A proline on an exposed strand is the landmark of this site on the target, a bacteriophage protein from Burkholderiales. It follows a valine and a glycine, with a helix to one side and charged loops to the other.

Target sequence: MLPINAPTGVGGFLFSGGMVRHGDGKSETRMSDTEMDEARKEHSPTLWRDDGWTARVIKNEDDDGWAVAMTLDGQAEPALVGPWTMGRDKKNPKPLDSAAFITLVKTANEVLRRHEQQLHATLHKSVRIDTDGGRLTVKLDIVPDEDEPYAMLSAHDAAGEVLAEIRVAPTYKLTVQRASEWASGGFGRQG

Starting design, a 63-residue minibinder: MRSYEEVIKEIREILRKELKDFPPDMIDAQFDFIMALAEIPGDPEELYEFLARTIKIFKRLRR

Computed backbone of the complex, before any changes:
Amino acid sequence: MLPINAPTGVGGFLFSGGMVRHGDGKSETRMSDTEMDEARKEHSPTLWRDDGWTARVIKNEDDDGWAVAMTLDGQAEPALVGPWTMGRDKKNPKPLDSAAFITLVKTANEVLRRHEQQLHATLHKSVRIDTDGGRLTVKLDIVPDEDEPYAMLSAHDAAGEVLAEIRVAPTYKLTVQRASEWASGGFGRQG
Amino acid sequence: MRSYEEVIKEIREILRKELKDFPPDMIDAQFDFIMALAEIPGDPEELYEFLARTIKIFKRLRR
């Protein structure tokens, strides 16, 4: 019952494991057939590997349904798991085929891209403010660190020159009002 | 008997509770994938059962 992608740790961040190409040919001149070739395609009703993805149909341990696990090449854990063969035939799951796999990959990629865009927007914010010296762009860039998270607050002029850059709490809320006050106060420390 | 809307809302809550130690954006991505693949059966309780089982499988695979 154990899935083929046994857990190796919690470091399997969905986002960081995106469409990274594998290093190949650089370090090993002989590899080939002792382990599963990452470029090798496989097309079966319960396992489909192609286009940088592996889709695997997995039975629920309670024998009451099926799921599909989508794993990116080079990752030990699935990036996404979805329902498969819902409520119709618990003993005979819908087989994977080319059309199903194409749809799974497209859906998985769309979901991961949306998540990447949402995460980026959460971690990187900016506002524009008007000052006596011209328009400035004030940016907040959150650095999520498990042990010591922080954020950087920076001010940029119209030419892109950094006028100030300070470390702030990762919970700092960037608004036009706060950015304007920071600039008019001489770019002092923020709490 | 729950409606489809109530089932979907409860499934989102279960996912957030069961994966509370995961980044919120990863939880949302997993929810979006589940909903993109879900086929709506004629019975909201059947939908609930399948979606809840999918979450259980996800937790087991991501230990």

The binder meets the site mainly with its second and third helices. Every structure and outcome here is a model's prediction, and none has been measured at the bench.

## Round 1: T54S

Under T54S, predicted affinity for the target goes down. The binder's T54, in helix 3, lies across the target's V81, G82 and P83. Serine keeps the hydroxyl but lacks the methyl, and it only grazes P83. The pose shifts, and although the binder's R60 finds new polar partners in the target's N60 and D62, they apparently cannot replace the lost packing.

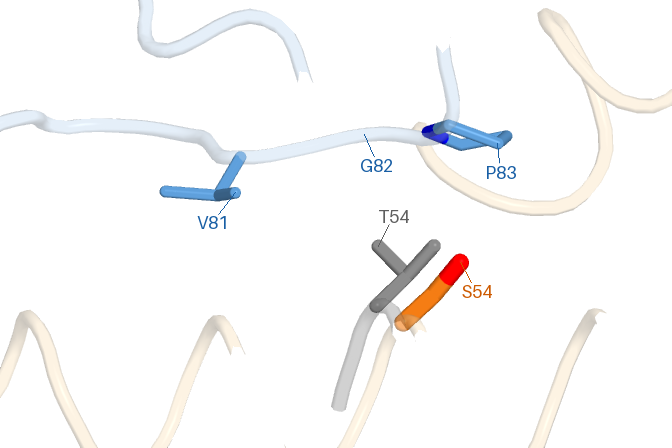
T54S beside the target's V81, G82 and P83, with the old side chain gray, the new one orange and target residues blue. In every panel, a dashed line is a polar contact in that particular model; the text follows the consensus of the predictions, so the two can differ.

## Round 2: L37T

Following L37T, the target is expected to be bound worse than by the current lead, still the starting design. The binder's L37 reaches from helix 2 to the target's G82, P83 and L104. Threonine, shorter and more polar, merely brushes them, and the binder's F50 loses the target's M86. This spot seems to need leucine's nonpolar reach.

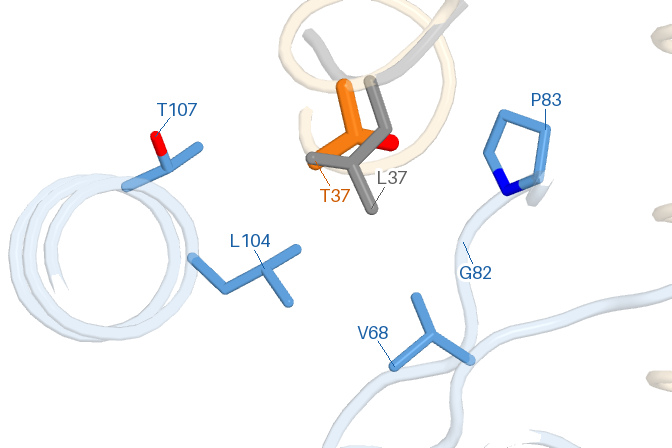
L37T with the target's G82, P83, L104 and T107.

## Round 3: F33N

If F33N were made, binding would probably be severely compromised. The binder's F33, in helix 2, fills a largely hydrophobic pocket formed by the target's M70, L80, V81, G82, T107, A108 and V111. With asparagine there, the binder has no reliable placement. A small amide would plausibly leave the pocket underfilled while burying polar atoms.

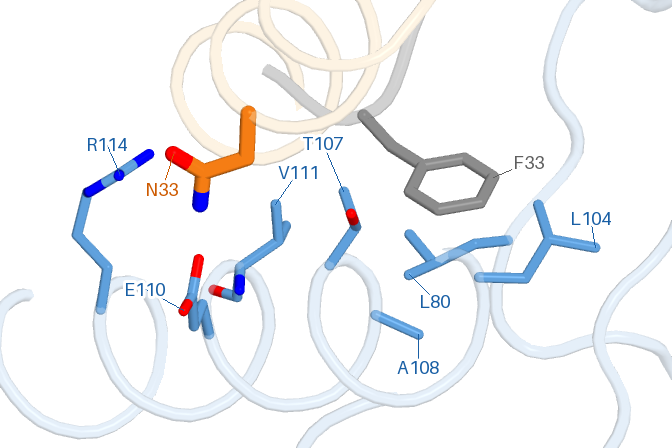
F33N, laid onto the earlier design's pose, with the target's L80, T107, A108 and V111.

## Round 4: D25S

With D25S, the binder is predicted to bind the target more readily. The binder's D25, early in helix 2, rests against the target's H115 and makes a backbone hydrogen bond with it. Serine keeps the packing without that bond, so the contacts do not explain the gain. Perhaps a small, neutral side chain is easier to accommodate here. D25S is carried forward into the current lead.

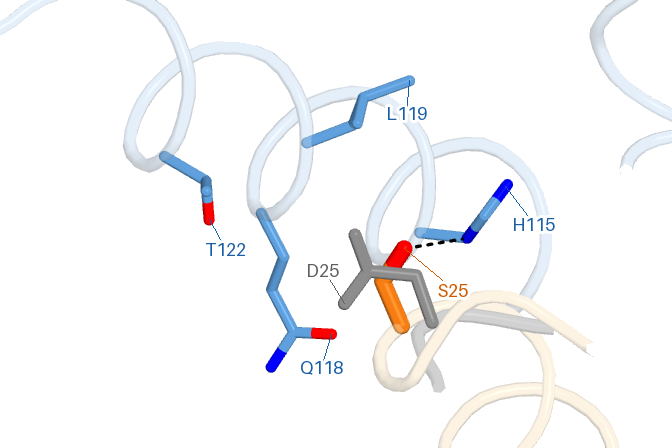
D25S near the target's H115, Q118 and L119.

## Round 5: L61H

If L61H is tested, it should come out behind the current lead. The binder's L61, near the end of helix 3, sits against the target's I58 and P78, and histidine holds only I58. Smaller contacts rearrange too, with some gained but the binder's L51 and T54 losing the target's P83 and V81, respectively. A polar ring is probably a poor match for this greasy patch.

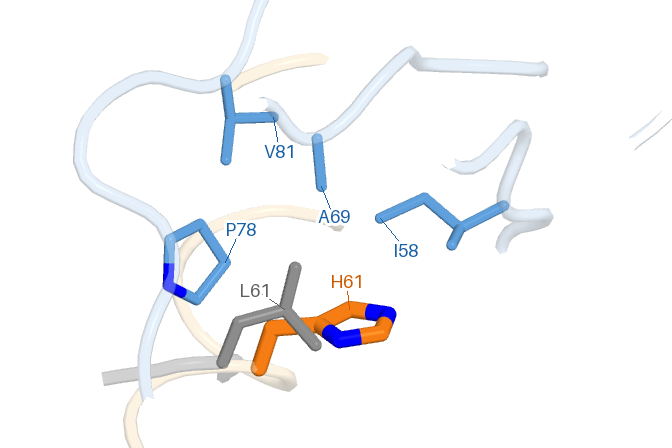
L61H among the target's I58, P78 and V81.

## Round 6: F22Y

For F22Y, the likely result is no change in binding. The binder's F22 lies in the loop before helix 2, and neither ring makes lasting contact with the target, so the added hydroxyl has little to act on. The current lead keeps phenylalanine.

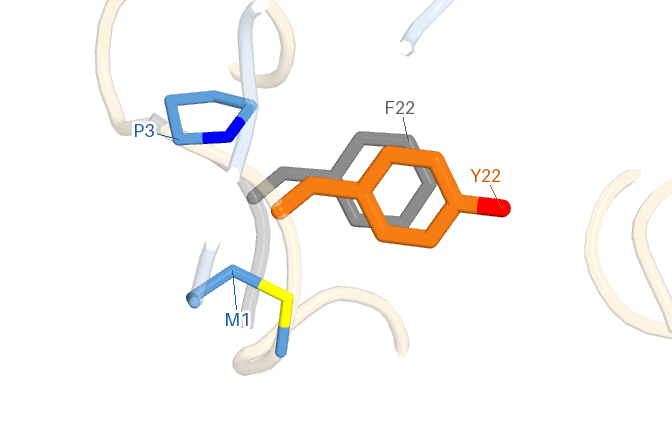
F22Y with the target's M1 and P3.

## Round 7: F33W

Under F33W, computed affinity falls sharply. Tryptophan still occupies the pocket, touching the target's M70, L80, V81, T107 and A108, but it gives up G82 and V111 and picks up L104. Taken with the asparagine result, this suggests that the pocket selects for size and shape as well as hydrophobicity.

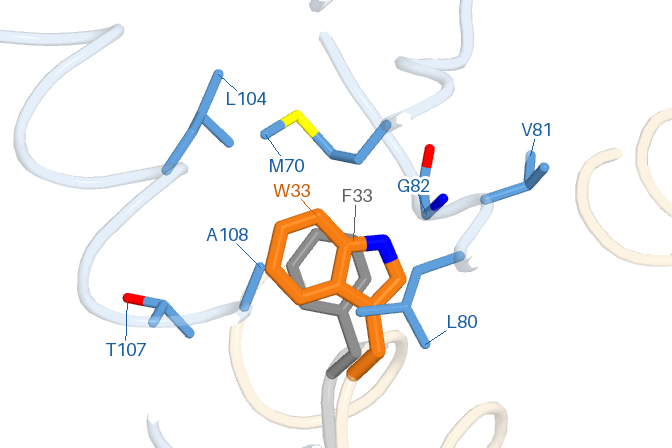
F33W among the target's M70, L80, V81, L104, T107 and A108.

## Round 8: F58Y

Following F58Y, the target is predicted to be held less well than by the current lead. The binder's F58, in helix 3, covers the target's L80 and V81, whereas tyrosine keeps only V81. The binder's L51 also loses the target's P83, and its R62 stops packing against the target's E77. Making room for the hydroxyl may nudge the helix off its seat.

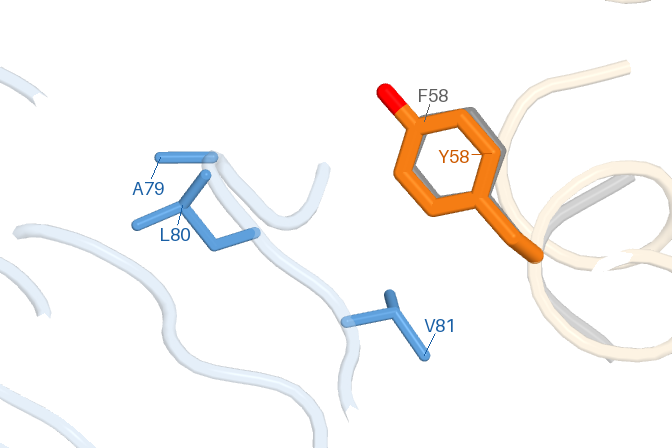
F58Y beside the target's A79, L80 and V81.

## Round 9: E39W

If E39W were made, binding would probably suffer. The binder's E39, in the loop between helices 2 and 3, only skims the target's M86 and K94, and tryptophan finds no stable partner. So little contact hardly accounts for the drop, though losing a negative charge near that lysine could contribute.

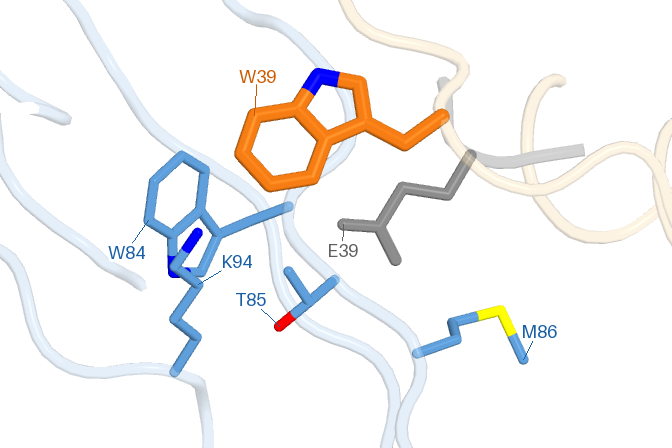
E39W near the target's M86 and K94.

## Round 10: Q30I

With Q30I, the binder is expected to bind far less readily. The binder's Q30, in helix 2, leans on the target's L80 and hydrogen-bonds to the backbone of V81. Isoleucine has no side-chain group to make that bond, and the variant cannot be docked with confidence. The glutamine probably fixes the helix's position by satisfying an exposed backbone group on the strand.

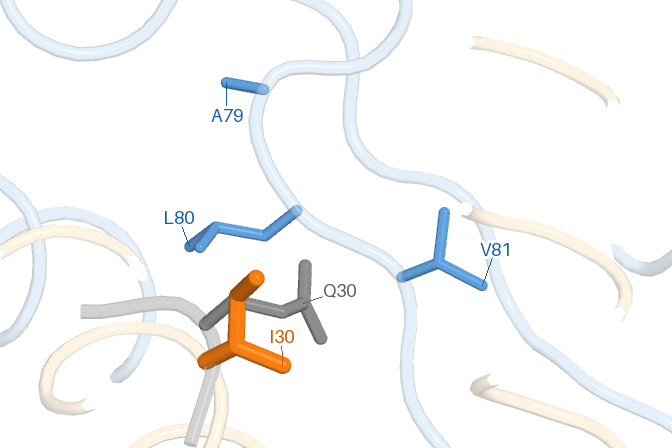
Q30I beside the target's A79, L80 and V81.

## Round 11: R53N

If R53N is tested, it should come out ahead of the current lead. The binder's R53, in helix 3, forms a salt bridge with the target's D64. Asparagine hydrogen-bonds to D64 instead and packs against the target's N60, while the binder's E46 and I57 gain the target's M86 and I58, respectively.

The shorter side chain may let the helix settle closer. That seems to outweigh the binder's E49 coming near the like-charged D64, and its R62 losing a hydrogen bond to the backbone of the target's P78. R53N joins D25S in the current lead.

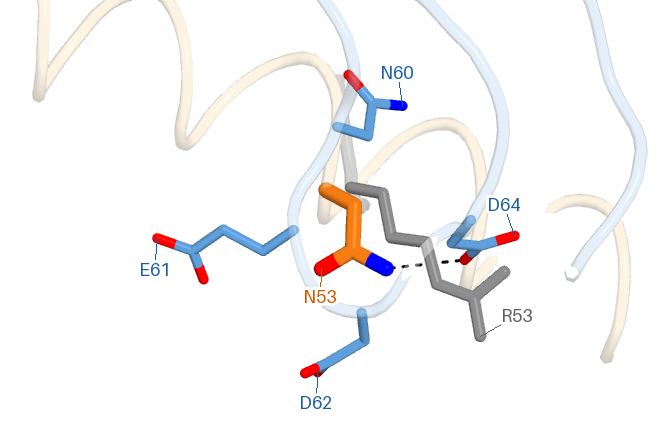
R53N beside the target's N60, E61, D62 and D64.

## Round 12: I57V

For I57V, binding is likely to stay about the same. The binder's I57, in helix 3, touches the target's I58, N60 and V81. Valine trades I58 for A67 and keeps the rest, so either branched hydrophobe seems adequate. The current lead retains isoleucine.

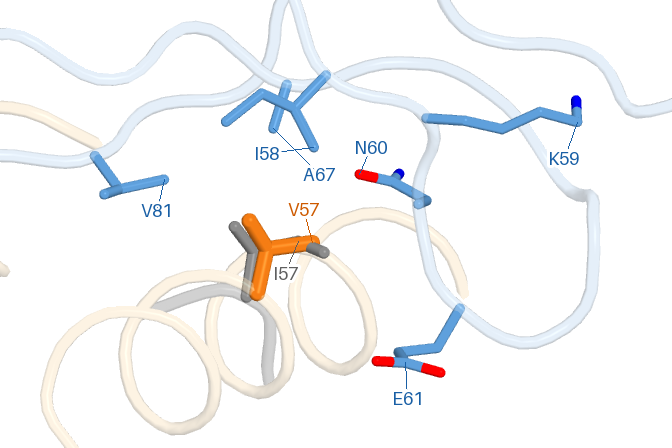
I57V among the target's I58, N60, A67 and V81.

## Round 13: T54S

Under T54S, now on a binder carrying D25S and R53N, predicted affinity goes down again. Here the binder's T54 hydrogen-bonds to the target's N60 and lies on G82 and P83. Serine keeps the packing but drops the bond. The binder's N53 picks up a hydrogen bond to N60, while its M26, Q30 and E46 each lose some packing. Across both backgrounds, threonine's methyl probably helps seat the residue and orient its hydroxyl.

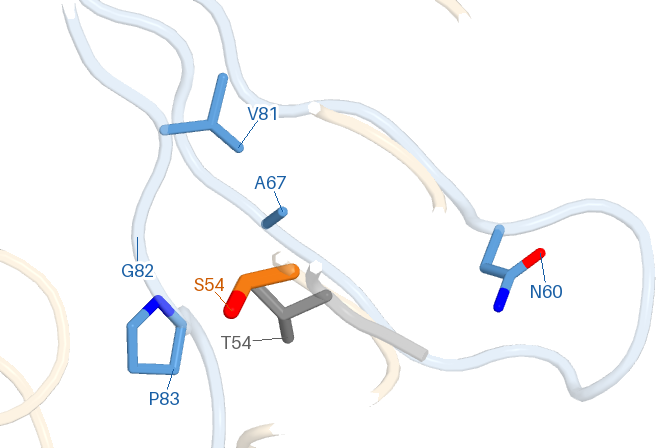
T54S with the target's N60, V81, G82 and P83.

## Round 14: I34M

Following I34M, the target should be bound about as well as by the current lead. The binder's I34, in helix 2, rests on the target's P83, and methionine does likewise. Contacts with the target's H115 move along the helix, from the binder's S25 and M26 toward D28, A29 and D32, with no clear net effect. The mutation is not kept.

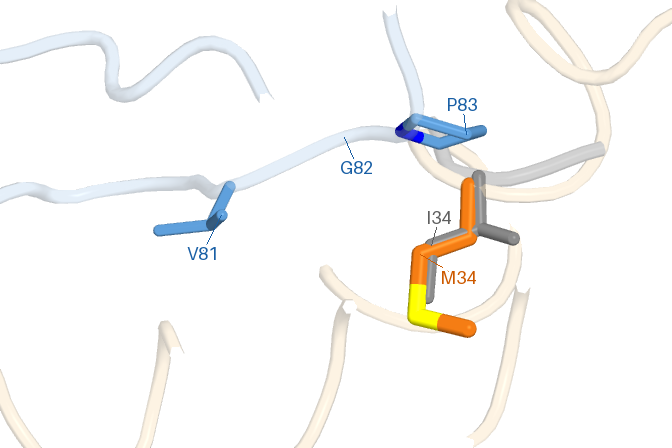
I34M beside the target's V81, G82 and P83.

## Round 15: D32E

If D32E were made, binding would probably be unaffected. The binder's D32, in helix 2, packs against the target's V111 and pairs with R114. The longer glutamate keeps the salt bridge and lets go of V111, apparently at little cost. Aspartate stays.

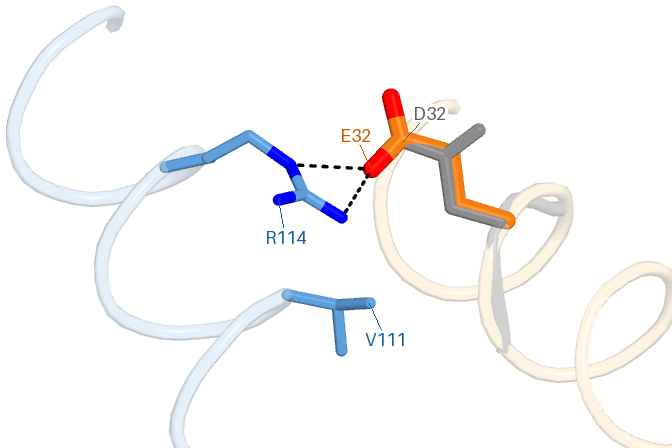
D32E with the target's V111 and R114.

## Round 16: D32Q

With D32Q, the binder is predicted to bind much as before. Neutral glutamine loses the salt bridge to the target's R114 and only just reaches V111. The binder's E46 and N53 also lose their contacts with the target's M86 and D64, respectively. The ion pair therefore looks dispensable, perhaps because water competes for both charges. This mutation is not kept either.

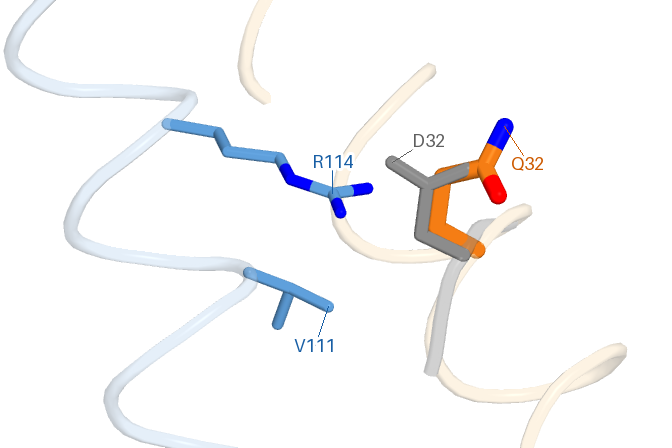
D32Q with the target's V111 and R114.

## What the target wants

The best design carries D25S and R53N. It is predicted to bind far better than the starting design, with a confidently modelled interface.

Final sequence: MRSYEEVIKEIREILRKELKDFPPSMIDAQFDFIMALAEIPGDPEELYEFLANTIKIFKRLRR

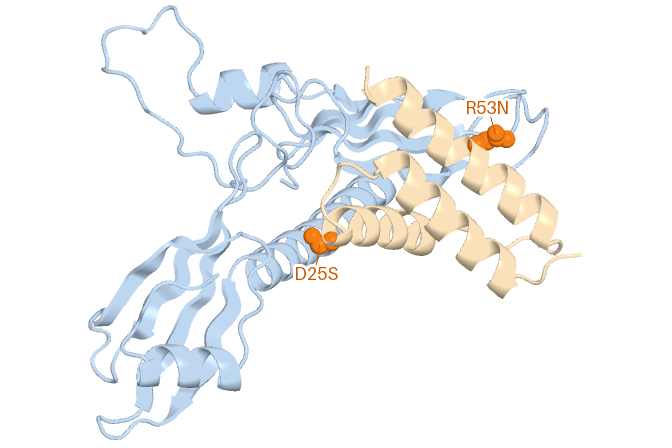
The whole final complex, with the target pale blue, the binder pale orange and the side chains that differ from the start as orange spheres.

The predictions favor a binder anchored by F33 in the pocket between the target's strand and helix, with Q30 hydrogen-bonded to the backbone of the target's V81. Around these, they favor nonpolar L37, F58 and L61, and threonine at 54, covering the target's stretch from P78 to P83 and the neighboring I58 and L104.

At the margins, smaller neutral polar residues are preferred: serine at binder position 25 by the target's H115, and asparagine at 53 by its N60 and D64. Binder positions 22, 32, 34 and 57 tolerate the modest substitutions tried, and the salt bridges at 32 and 53 both appear expendable.

The changes to avoid, on these predictions, are a small polar or oversized residue at binder position 33 and loss of the hydrogen-bonding side chain at 30. Less costly, but still unfavorable, are trimming 37 or 54, adding polarity at 58 or 61, and replacing the glutamate at 39 with tryptophan.